The starting design is a 63-residue helical minibinder that lays its second and third helices against a bacterial 8-oxo-dGTP diphosphatase. All structures and binding effects described here come from prediction, and none has been measured.

Target: MIMTTICYLQKDGKTLFMHRIKKKNDINEGKWIGVGGKFEPGEDPETCVTREVYEETGYVLDKLNFVGFVTFPGIVNGEDEGMFLFTSDCFHGSFKPSVDEGQLEWIPDEKIPQLNLWEGDRYFFDWFKQDRKVLACFTYENDQLVQKKIHFY

Starting design: MSLYDRLAQLHERGRREGGSEAAAYFDALYGEIRSALKRSDDPEEQRQYRQLLRQVLAELALQ

Folding the sequences together gives this model.
């Protein structure tokens, strides 16, 4: 299983998104996603997400809120992905956006429904509004969400 | 001077300066270690560089 993290940074009624518009052969092309990436050797979920946020944004996380874990069967060339989902509203440092994967933008929370999101990712913003942790499994076919399982704990 | 000696000197200087200057030193140190890790083909050396990166991130968190 390919292990990944994603984090939605939140401040002043806005959420930080990556608009995926700069990479050739990107399965996320045109989508708006959180900040994250794949585990590197020896990482756990917190070390991975902390590193990815620092490398992509320049921000250093002070607090993490663990939201849940989402599996995506077969999404990476037939290989499954497991993604640890976080938010943070407590971080510091100077914003130094990397342009390697796309463009970072602070989006007013009321405009998030208007973004071109993966359909499954829309559920995350409901999950952020409550305190239970989530285990979920989202199956995509041809970029369409065809099956979902969502359990709150 | 070895890479470890250079990294140790930058790490010590960063701790002494404090504040925004410390953050700048640790950020530069992070970049140097990251570049060294990318060039390394020795698994033990790679493990050591990853450990140093975690230490530098911990120092940045104090800034």
């Amino acid at each position: 299983m390919i292990m990944t993290t994603i984090c939605y940074l939140q401040k002043d009624g806005k959420t930080l998104f990556m608009h995926r518009i700069k990479k050739k052969n990107d399965i996320n092309e045109g989508k708006w996603i959180g900040v994250g990436g794949k585990f590197e050797p020896g990482e756990d979920p917190e070390t991975c997400v902390t590193r990815e946020v620092y490398e992509e944004t320049g921000y250093v996380l002070d607090k993490l809120n663990f939201v849940g874990f989402v599996t995506f069967p077969g999404i990476v060339n037939g290989e499954d992905e497991g993604m640890f989902l976080f938010t943070s509203d407590c971080f510091h440092g100077s914003f130094k956006p990397s342009v390697d994967e796309g463009q970072l933008e602070w989006i007013p929370d009321e405009k998030i429904p208007q973004l071109n999101l993966w359909e499954g990712d829309r559920y995350f913003f409901d999950w952020f509004k409550q305190d239970r942790k989530v285990l979920a499994c989202f199956t995509y076919e041809n970029d369409q969400l065809v099956q979902k399982k969502i359990h709150f704990y | 001077m070895s890479l470890y000696d250079r990294l140790a000197q930058l790490h010590e200087r960063g701790r002494r300066e404090g504040g925004s200057e410390a953050a700048a030193y640790f950020d530069a140190l992070y970049g140097e270690i990251r570049s060294a890790l990318k060039r390394s083909d020795d698994p033990e050396e790679q493990r050591q560089y990853r450990q140093l990166l975690r230490q530098v991130l911990a120092e940045l968190a104090l800034q």

From binder helix 2, Asp27 reaches the target's Tyr54 and Lys96, Tyr30 lies against Tyr54 and Glu55, and Arg34 pairs with Glu40 and Glu55. From helix 3, Arg50 rests on the target's Pro41, Leu57 on Arg51 and Tyr54, and Leu60 on Tyr54. Each round makes swaps in the working design, the best so far, and is judged against it.

## Round 1: D27E, Y30I, A61I

Binder Asp27 hydrogen-bonds to the target's Tyr54 and forms a salt bridge with Lys96. Tyr30 packs against Tyr54 and Glu55, hydrogen-bonding to the latter, while Ala61 grazes Val60, Asp62 and His92. Predicted affinity falls sharply, and the variant has no reliable placement on the target. Glutamate may overreach, and isoleucine lacks tyrosine's ring and hydroxyl, but the effects cannot be separated.

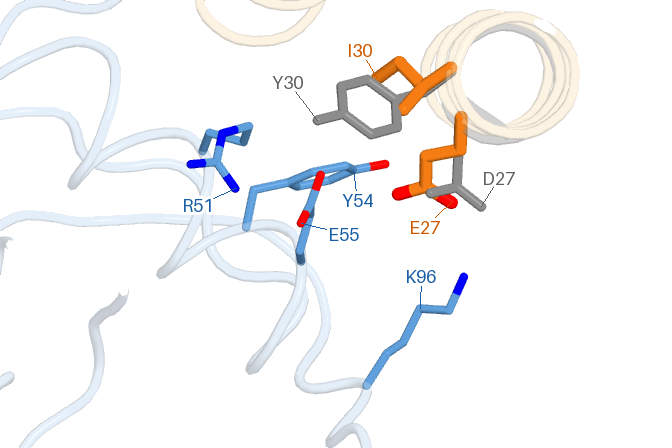
Y30I and D27E laid onto the earlier pose, with old side chains gray, new ones orange, and target Arg51, Tyr54, Glu55 and Lys96 blue. In every panel, a dashed line is a polar contact in that particular model; the text follows the consensus of the predictions, so the two can differ.

## Round 2: L57R, A61S

Binder Leu57 sits against the target's Arg51 and Tyr54, and Ala61 lies at the edge of the site. With both swaps, predicted affinity falls. Arg57 keeps Arg51 but loses Tyr54, while Ser61 only brushes Val60 and His92. Trading ring contact for a positive charge beside another arginine is a plausible cost, though serine may contribute.

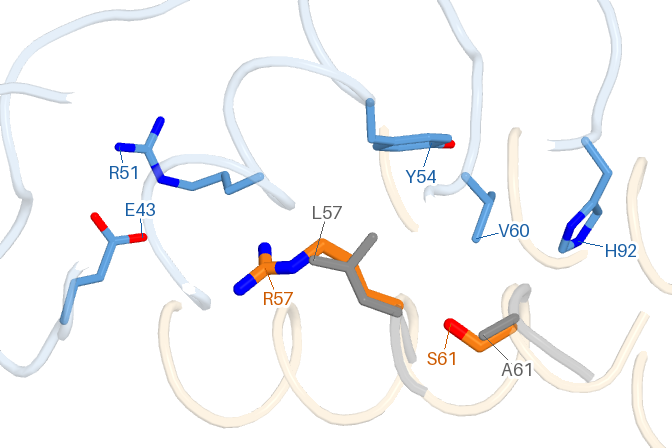
L57R and A61S with target Glu43, Arg51, Tyr54, Val60 and His92.

## Round 3: R34W, L57R

Binder Arg34 forms salt bridges with the target's Glu40 and Glu55, despite the like charge of Arg51 nearby. Leu57 contacts Arg51 and Tyr54. The result is a steep fall in predicted affinity, with no dependable docking. Tryptophan cannot balance the acids, which probably adds to any cost of Arg57.

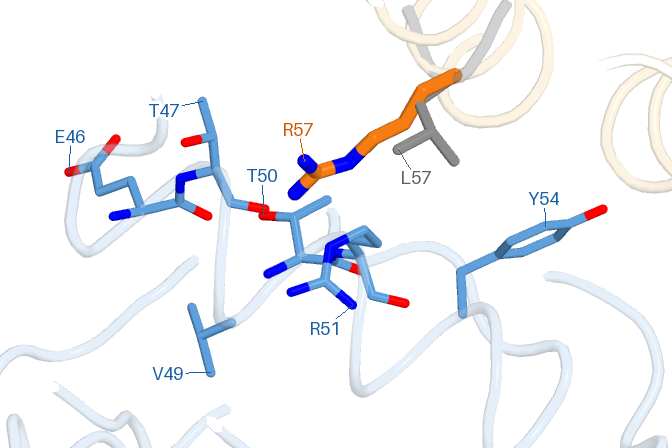
L57R laid onto the earlier pose, near target Thr47, Thr50, Arg51 and Tyr54.

## Round 4: R54Q

Binder Arg54, on helix 3, only skims the target's Pro41 and Gly42. Predicted affinity holds about level, and the swap is not kept. Gln54 makes a similarly faint contact with Thr47, suggesting that a positive charge is dispensable here.

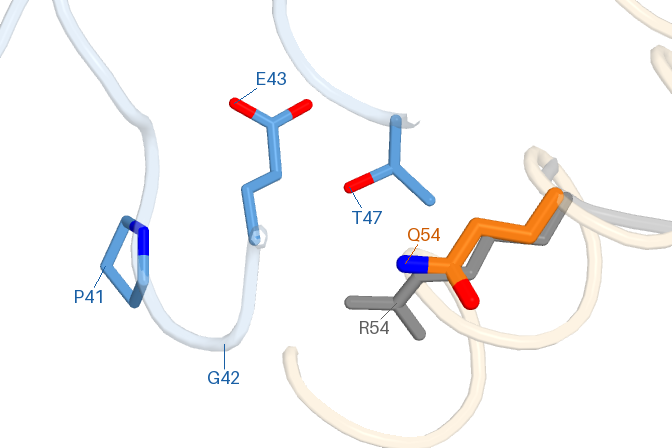
R54Q with target Pro41, Gly42, Glu43 and Thr47.

## Round 5: A61H, Q63Y

Binder Ala61 lightly meets the target's Val60, Asp62 and His92, and Gln63, at the chain's end, grazes His92. Predicted affinity falls. Yet His61 packs against Val60 and Asp62 and hydrogen-bonds to the backbone of target Leu61, while Tyr63 still just brushes His92. These contacts do not explain the loss, and they show that a fuller interface need not be favored.

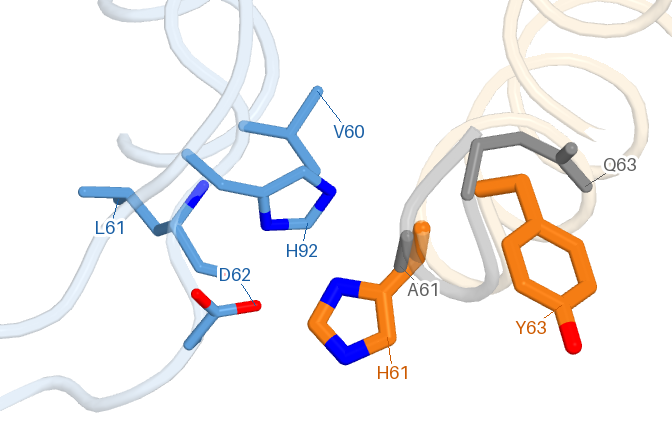
A61H and Q63Y with target Val60, Leu61, Asp62 and His92.

## Round 6: R54D

Binder Arg54, faintly touching the target's Pro41 and Gly42, now becomes an acid. This time predicted affinity falls. Asp54 has no lasting target contact. Since neutral glutamine is tolerated, the likely trouble is a negative charge near the target's Glu43, or aspartate's poor fit in a helix.

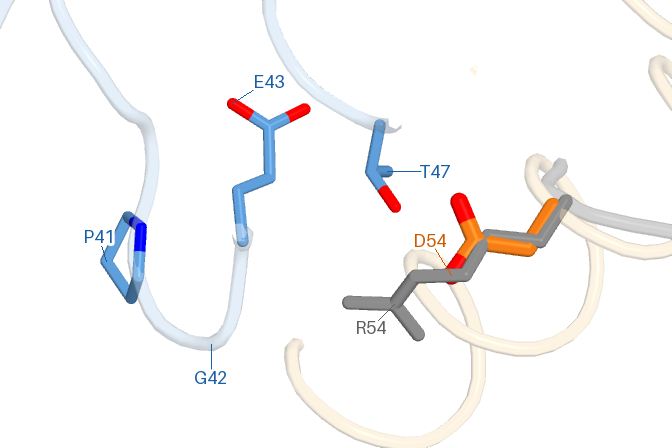
R54D with target Pro41, Gly42, Glu43 and Thr47.

## Round 7: D27N, R50D

Binder Asp27 links the target's Tyr54 and Lys96, and Arg50 lies on Pro41. Predicted affinity falls a long way, and the binder's position becomes uncertain. Asparagine cannot form the salt bridge, and Asp50 brings an acid toward a loop holding Glu40 and Glu43. Either could be responsible.

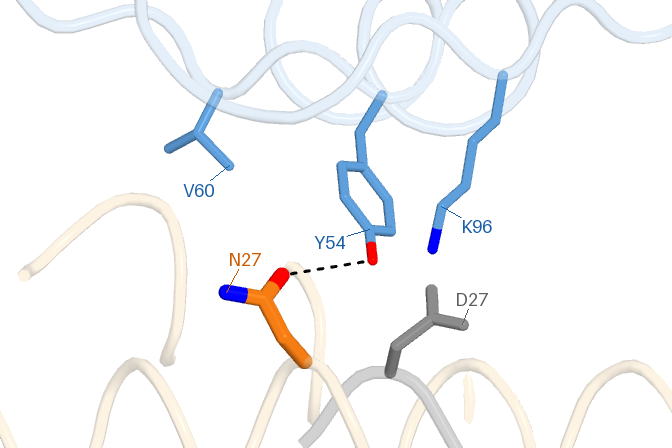
D27N with target Tyr54, Val60 and Lys96.

## Round 8: R50F

Binder Arg50 rests against the target's Pro41. This swap alone makes predicted affinity fall sharply, leaving no trustworthy pose. Aromatic rings often pack well on proline, so arginine presumably offers something else, perhaps flexible reach or a charge that suits the acidic loop.

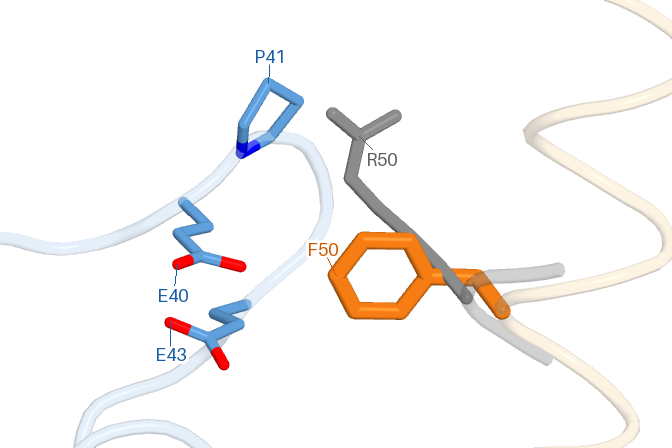
R50F laid onto the earlier pose, with target Glu40, Pro41 and Glu43.

## Round 9: G18A, Q63L

Binder Gly18, in helix 1, makes no sustained target contact, and Gln63 grazes the target's His92. Predicted affinity rises, and both swaps enter the working design. Ala18 stays clear of the target and Leu63 still only brushes His92, so contacts offer no explanation. Alanine may steady the helix better than glycine, but neither swap is tested alone.

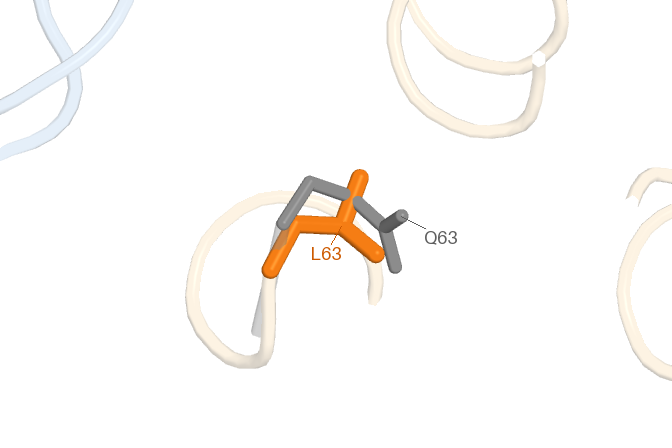
Q63L, with no target residue close enough to draw.

## Round 10: L57I, L60F

In the new working design, binder Leu57 contacts the target's Thr50, Arg51 and Tyr54. Leu60 packs against Tyr54 and makes a backbone hydrogen bond to His92. Predicted affinity falls heavily, and no convincing complex forms. Both swaps keep hydrophobic character, so shape is the likely issue. Phenylalanine may crowd Tyr54, though the pair does not isolate it.

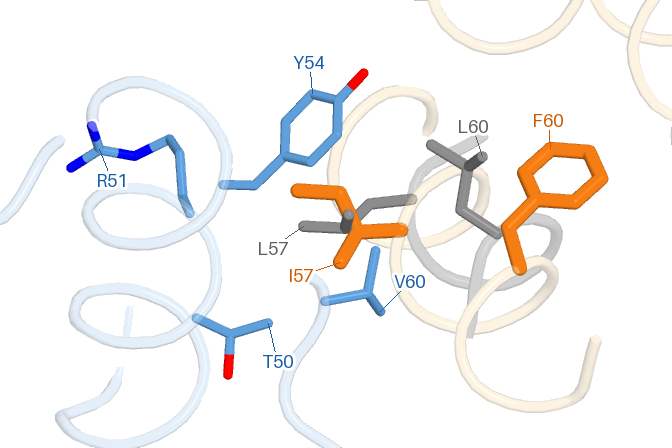
L57I and L60F with target Thr50, Arg51, Tyr54 and Val60.

## Round 11: R50M, L57I

Binder Arg50 meets the target's Pro41, and Leu57 meets Thr50, Arg51 and Tyr54. A large fall in predicted affinity follows, with the docking unresolved. Methionine is long and flexible but uncharged, which would fit a need for positive charge at position 50. The second swap leaves that inference open.

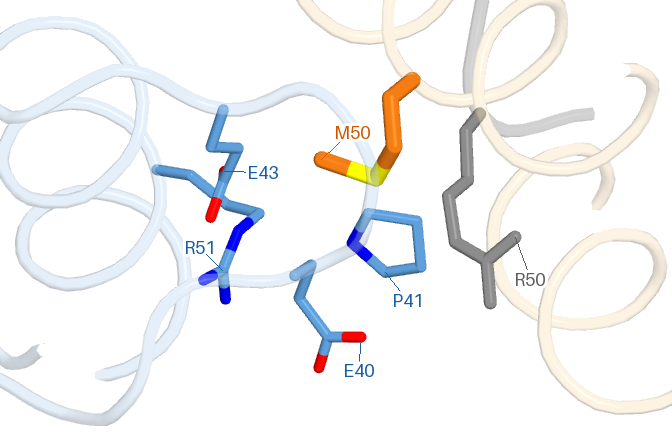
R50M with target Glu40, Pro41, Glu43 and Arg51.

## Round 12: R34G

The swap removes the side chain of binder Arg34, which bridges the target's Glu40 and Glu55. Predicted affinity falls steeply. Gly34 makes no persistent contact with the target. The lost salt bridges are the likeliest cause, and glycine may also loosen helix 2.

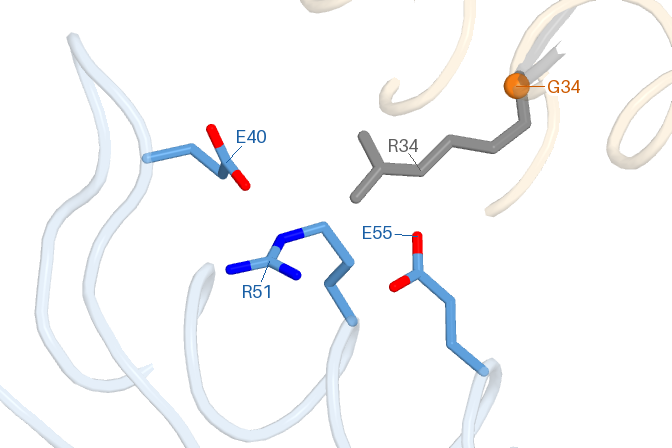
R34G with target Glu40, Arg51 and Glu55.

## Round 13: D27V, R50M, L57E

Binder Asp27 holds the target's Tyr54 and Lys96, Arg50 lies on Pro41, and Leu57 covers Thr50, Arg51 and Tyr54. Together the swaps bring a large fall in predicted affinity and no credible pose. Valine cannot make aspartate's polar bonds, methionine drops a charge, and glutamate puts one into a packed spot, so each is a possible cause.

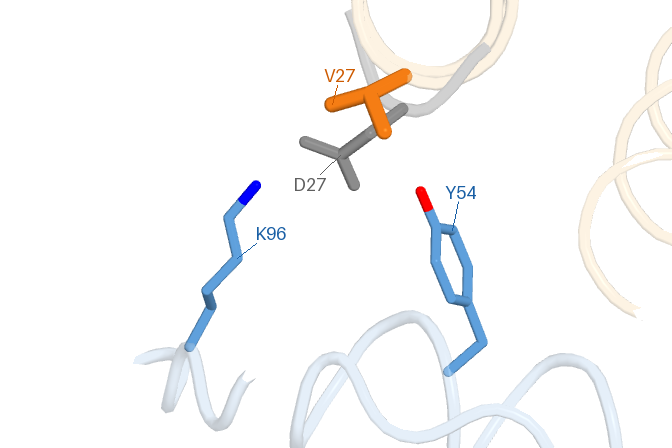
D27V laid onto the earlier pose, with target Tyr54 and Lys96.

## Round 14: A61L

Binder Ala61 makes only glancing contact with the target's Val60 and His92. With leucine there, predicted affinity falls. The new side chain does pack against Thr50 and Val60, so the contacts alone do not account for the result. A branched, greasy group may suit this rim of the site poorly.

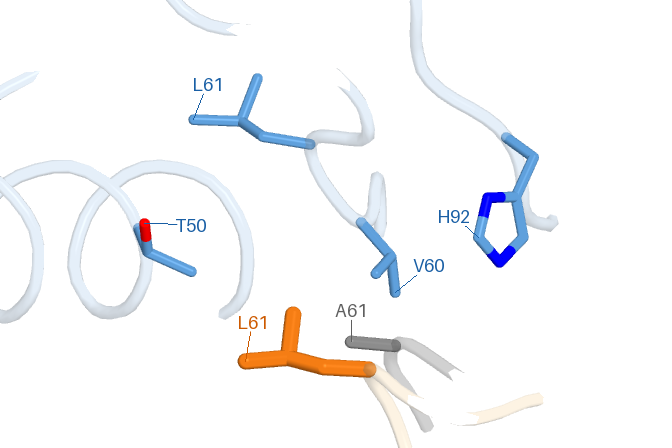
A61L with target Thr50, Val60, Leu61 and His92.

## Round 15: L3R, R39Q, A61Q

Binder Leu3, in helix 1, and Arg39, in helix 2, have no regular target contact, while Ala61 grazes the target's Val60 and His92. Predicted affinity rises, and all three swaps are carried forward. Arg3 and Gln39 remain off the interface, and Gln61 packs against Val60. Glutamine's unbranched stem and polar tip may suit the rim, but the distant swaps could also supply the gain.

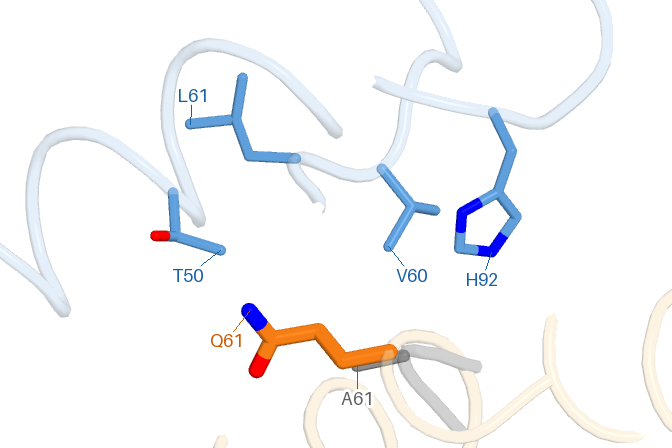
A61Q with target Thr50, Val60, Leu61 and His92.

## Round 16: Y30L, R34E, L63R

Binder Tyr30 lies against the target's Tyr54 and hydrogen-bonds to Glu55, Arg34 pairs with Glu40 and Glu55, and Leu63 skims His92. Predicted affinity falls far, and the binder finds no settled position. Glu34 would face acids that repel it, and Leu30 cannot replace the hydrogen bond. Both are plausible causes, though neither is isolated.

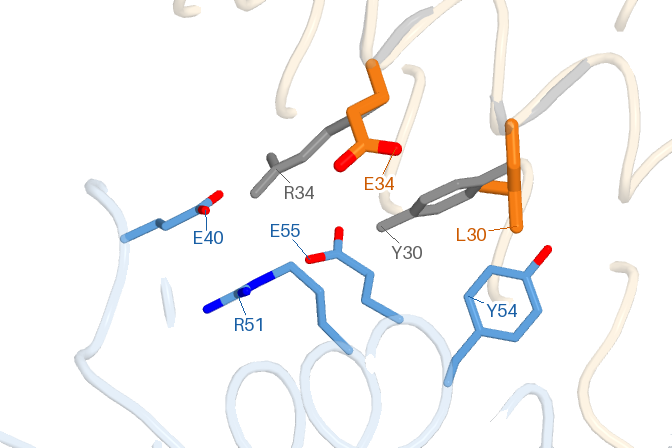
R34E and Y30L laid onto the earlier pose, with target Glu40, Arg51, Tyr54 and Glu55.

## Round 17: D27E, L60W

Binder Asp27 bonds to the target's Tyr54 and Lys96. Leu60 now packs against both Tyr54 and Val60, keeping its backbone hydrogen bond to His92. The pair makes predicted affinity fall sharply, with no reliable arrangement of the complex. Both replacements are larger, so crowding around Tyr54 may be to blame, from one position or both.

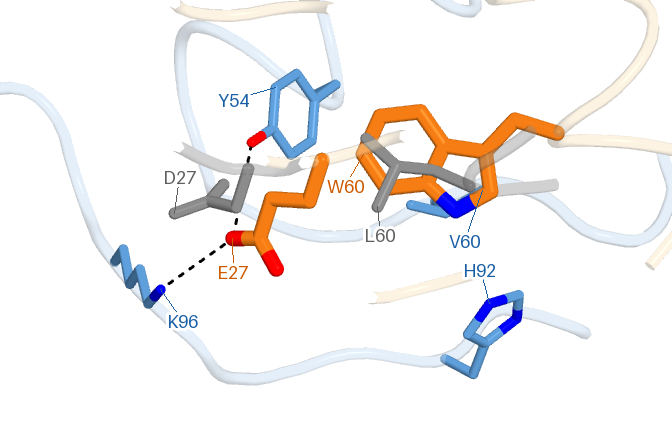
L60W and D27E with target Tyr54, Val60, His92 and Lys96.

## Round 18: V56I

Binder Val56, in helix 3, has no consistent contact with the target. Predicted affinity is essentially unchanged, and valine stays. Ile56 makes no contact either, as might be expected of a conservative swap off the binding face.

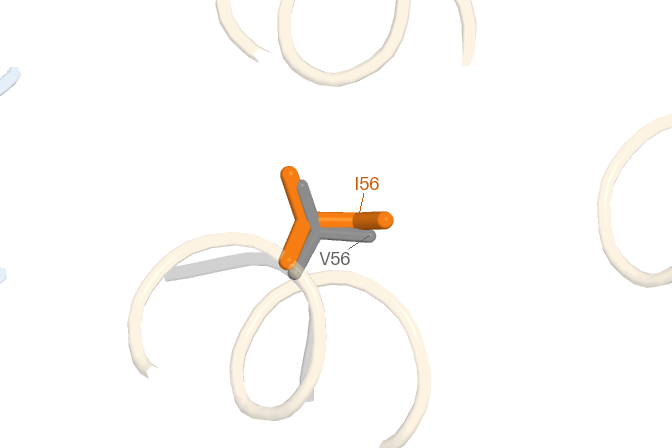
V56I, with no target residue near enough to draw.

## Round 19: L57I

Binder Leu57 sits against the target's Thr50, Arg51 and Tyr54. Predicted affinity rises, and the swap joins the working design. Ile57 keeps Arg51 and Tyr54 but leaves Thr50, while binder Arg54 now packs against target Thr47. Isoleucine's different branching may let helix 3 seat better. This suggests that the losses in rounds 10 and 11 stem from L60F and R50M, although the working design has changed since then.

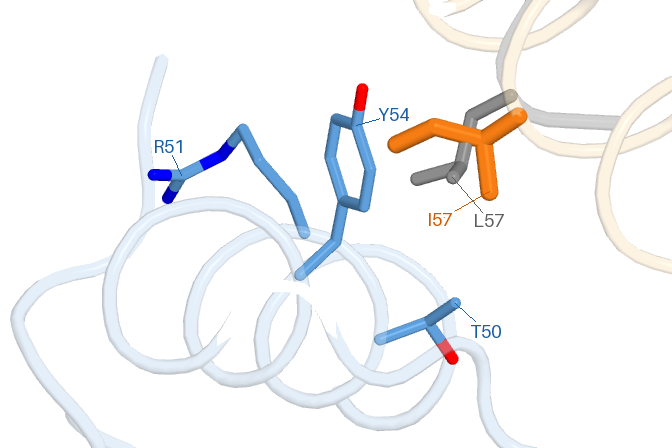
L57I with target Thr50, Arg51 and Tyr54.

## The resulting design

The best design overall carries L3R, G18A, R39Q, L57I, A61Q and Q63L. Its predicted affinity is far above that of the start, and its interface is modelled with confidence.

Final design: MSRYDRLAQLHERGRREAGSEAAAYFDALYGEIRSALKQSDDPEEQRQYRQLLRQVIAELQLL

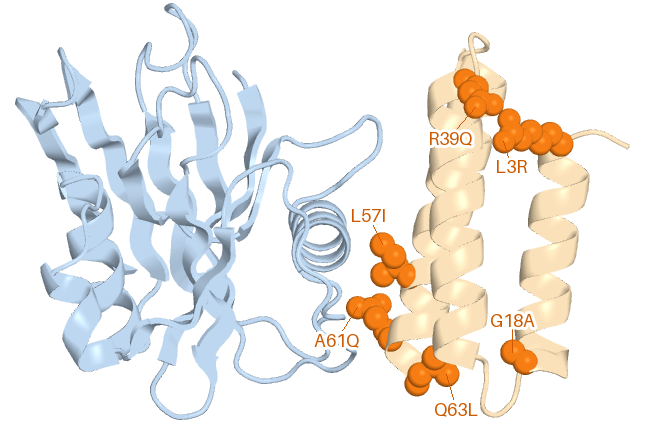
The whole final complex, with the target pale blue, the binder pale orange, and side chains that differ from the start as orange spheres.

## What this target wants

On binder helix 2, the predictions favor keeping the polar network. Arg34 pairs with the target's Glu40 and Glu55, and replacing it with glycine alone is very costly. Asp27 offers a short acid to Tyr54 and Lys96, and Tyr30 offers a ring to Tyr54 and a hydroxyl to Glu55. Every variant altering either of these fares far worse, though always with other swaps present.

On helix 3, they favor arginine at position 50, against the target's Pro41, and medium-sized aliphatic side chains around Tyr54: isoleucine at 57 and leucine at 60. Position 54 accepts arginine or glutamine. At 61, glutamine arrives as part of a favorable group, and in the final model it packs against target Val60 and hydrogen-bonds to the backbone of Leu61.

The predictions argue against losing the arginine at binder position 34 or 50, against aspartate at 54, and against leucine at 61. On evidence from combined swaps only, they also discourage charges at 57 and aromatic rings at 60. Extra contacts do not by themselves raise predicted affinity, and swaps away from the interface accompany some of the gains.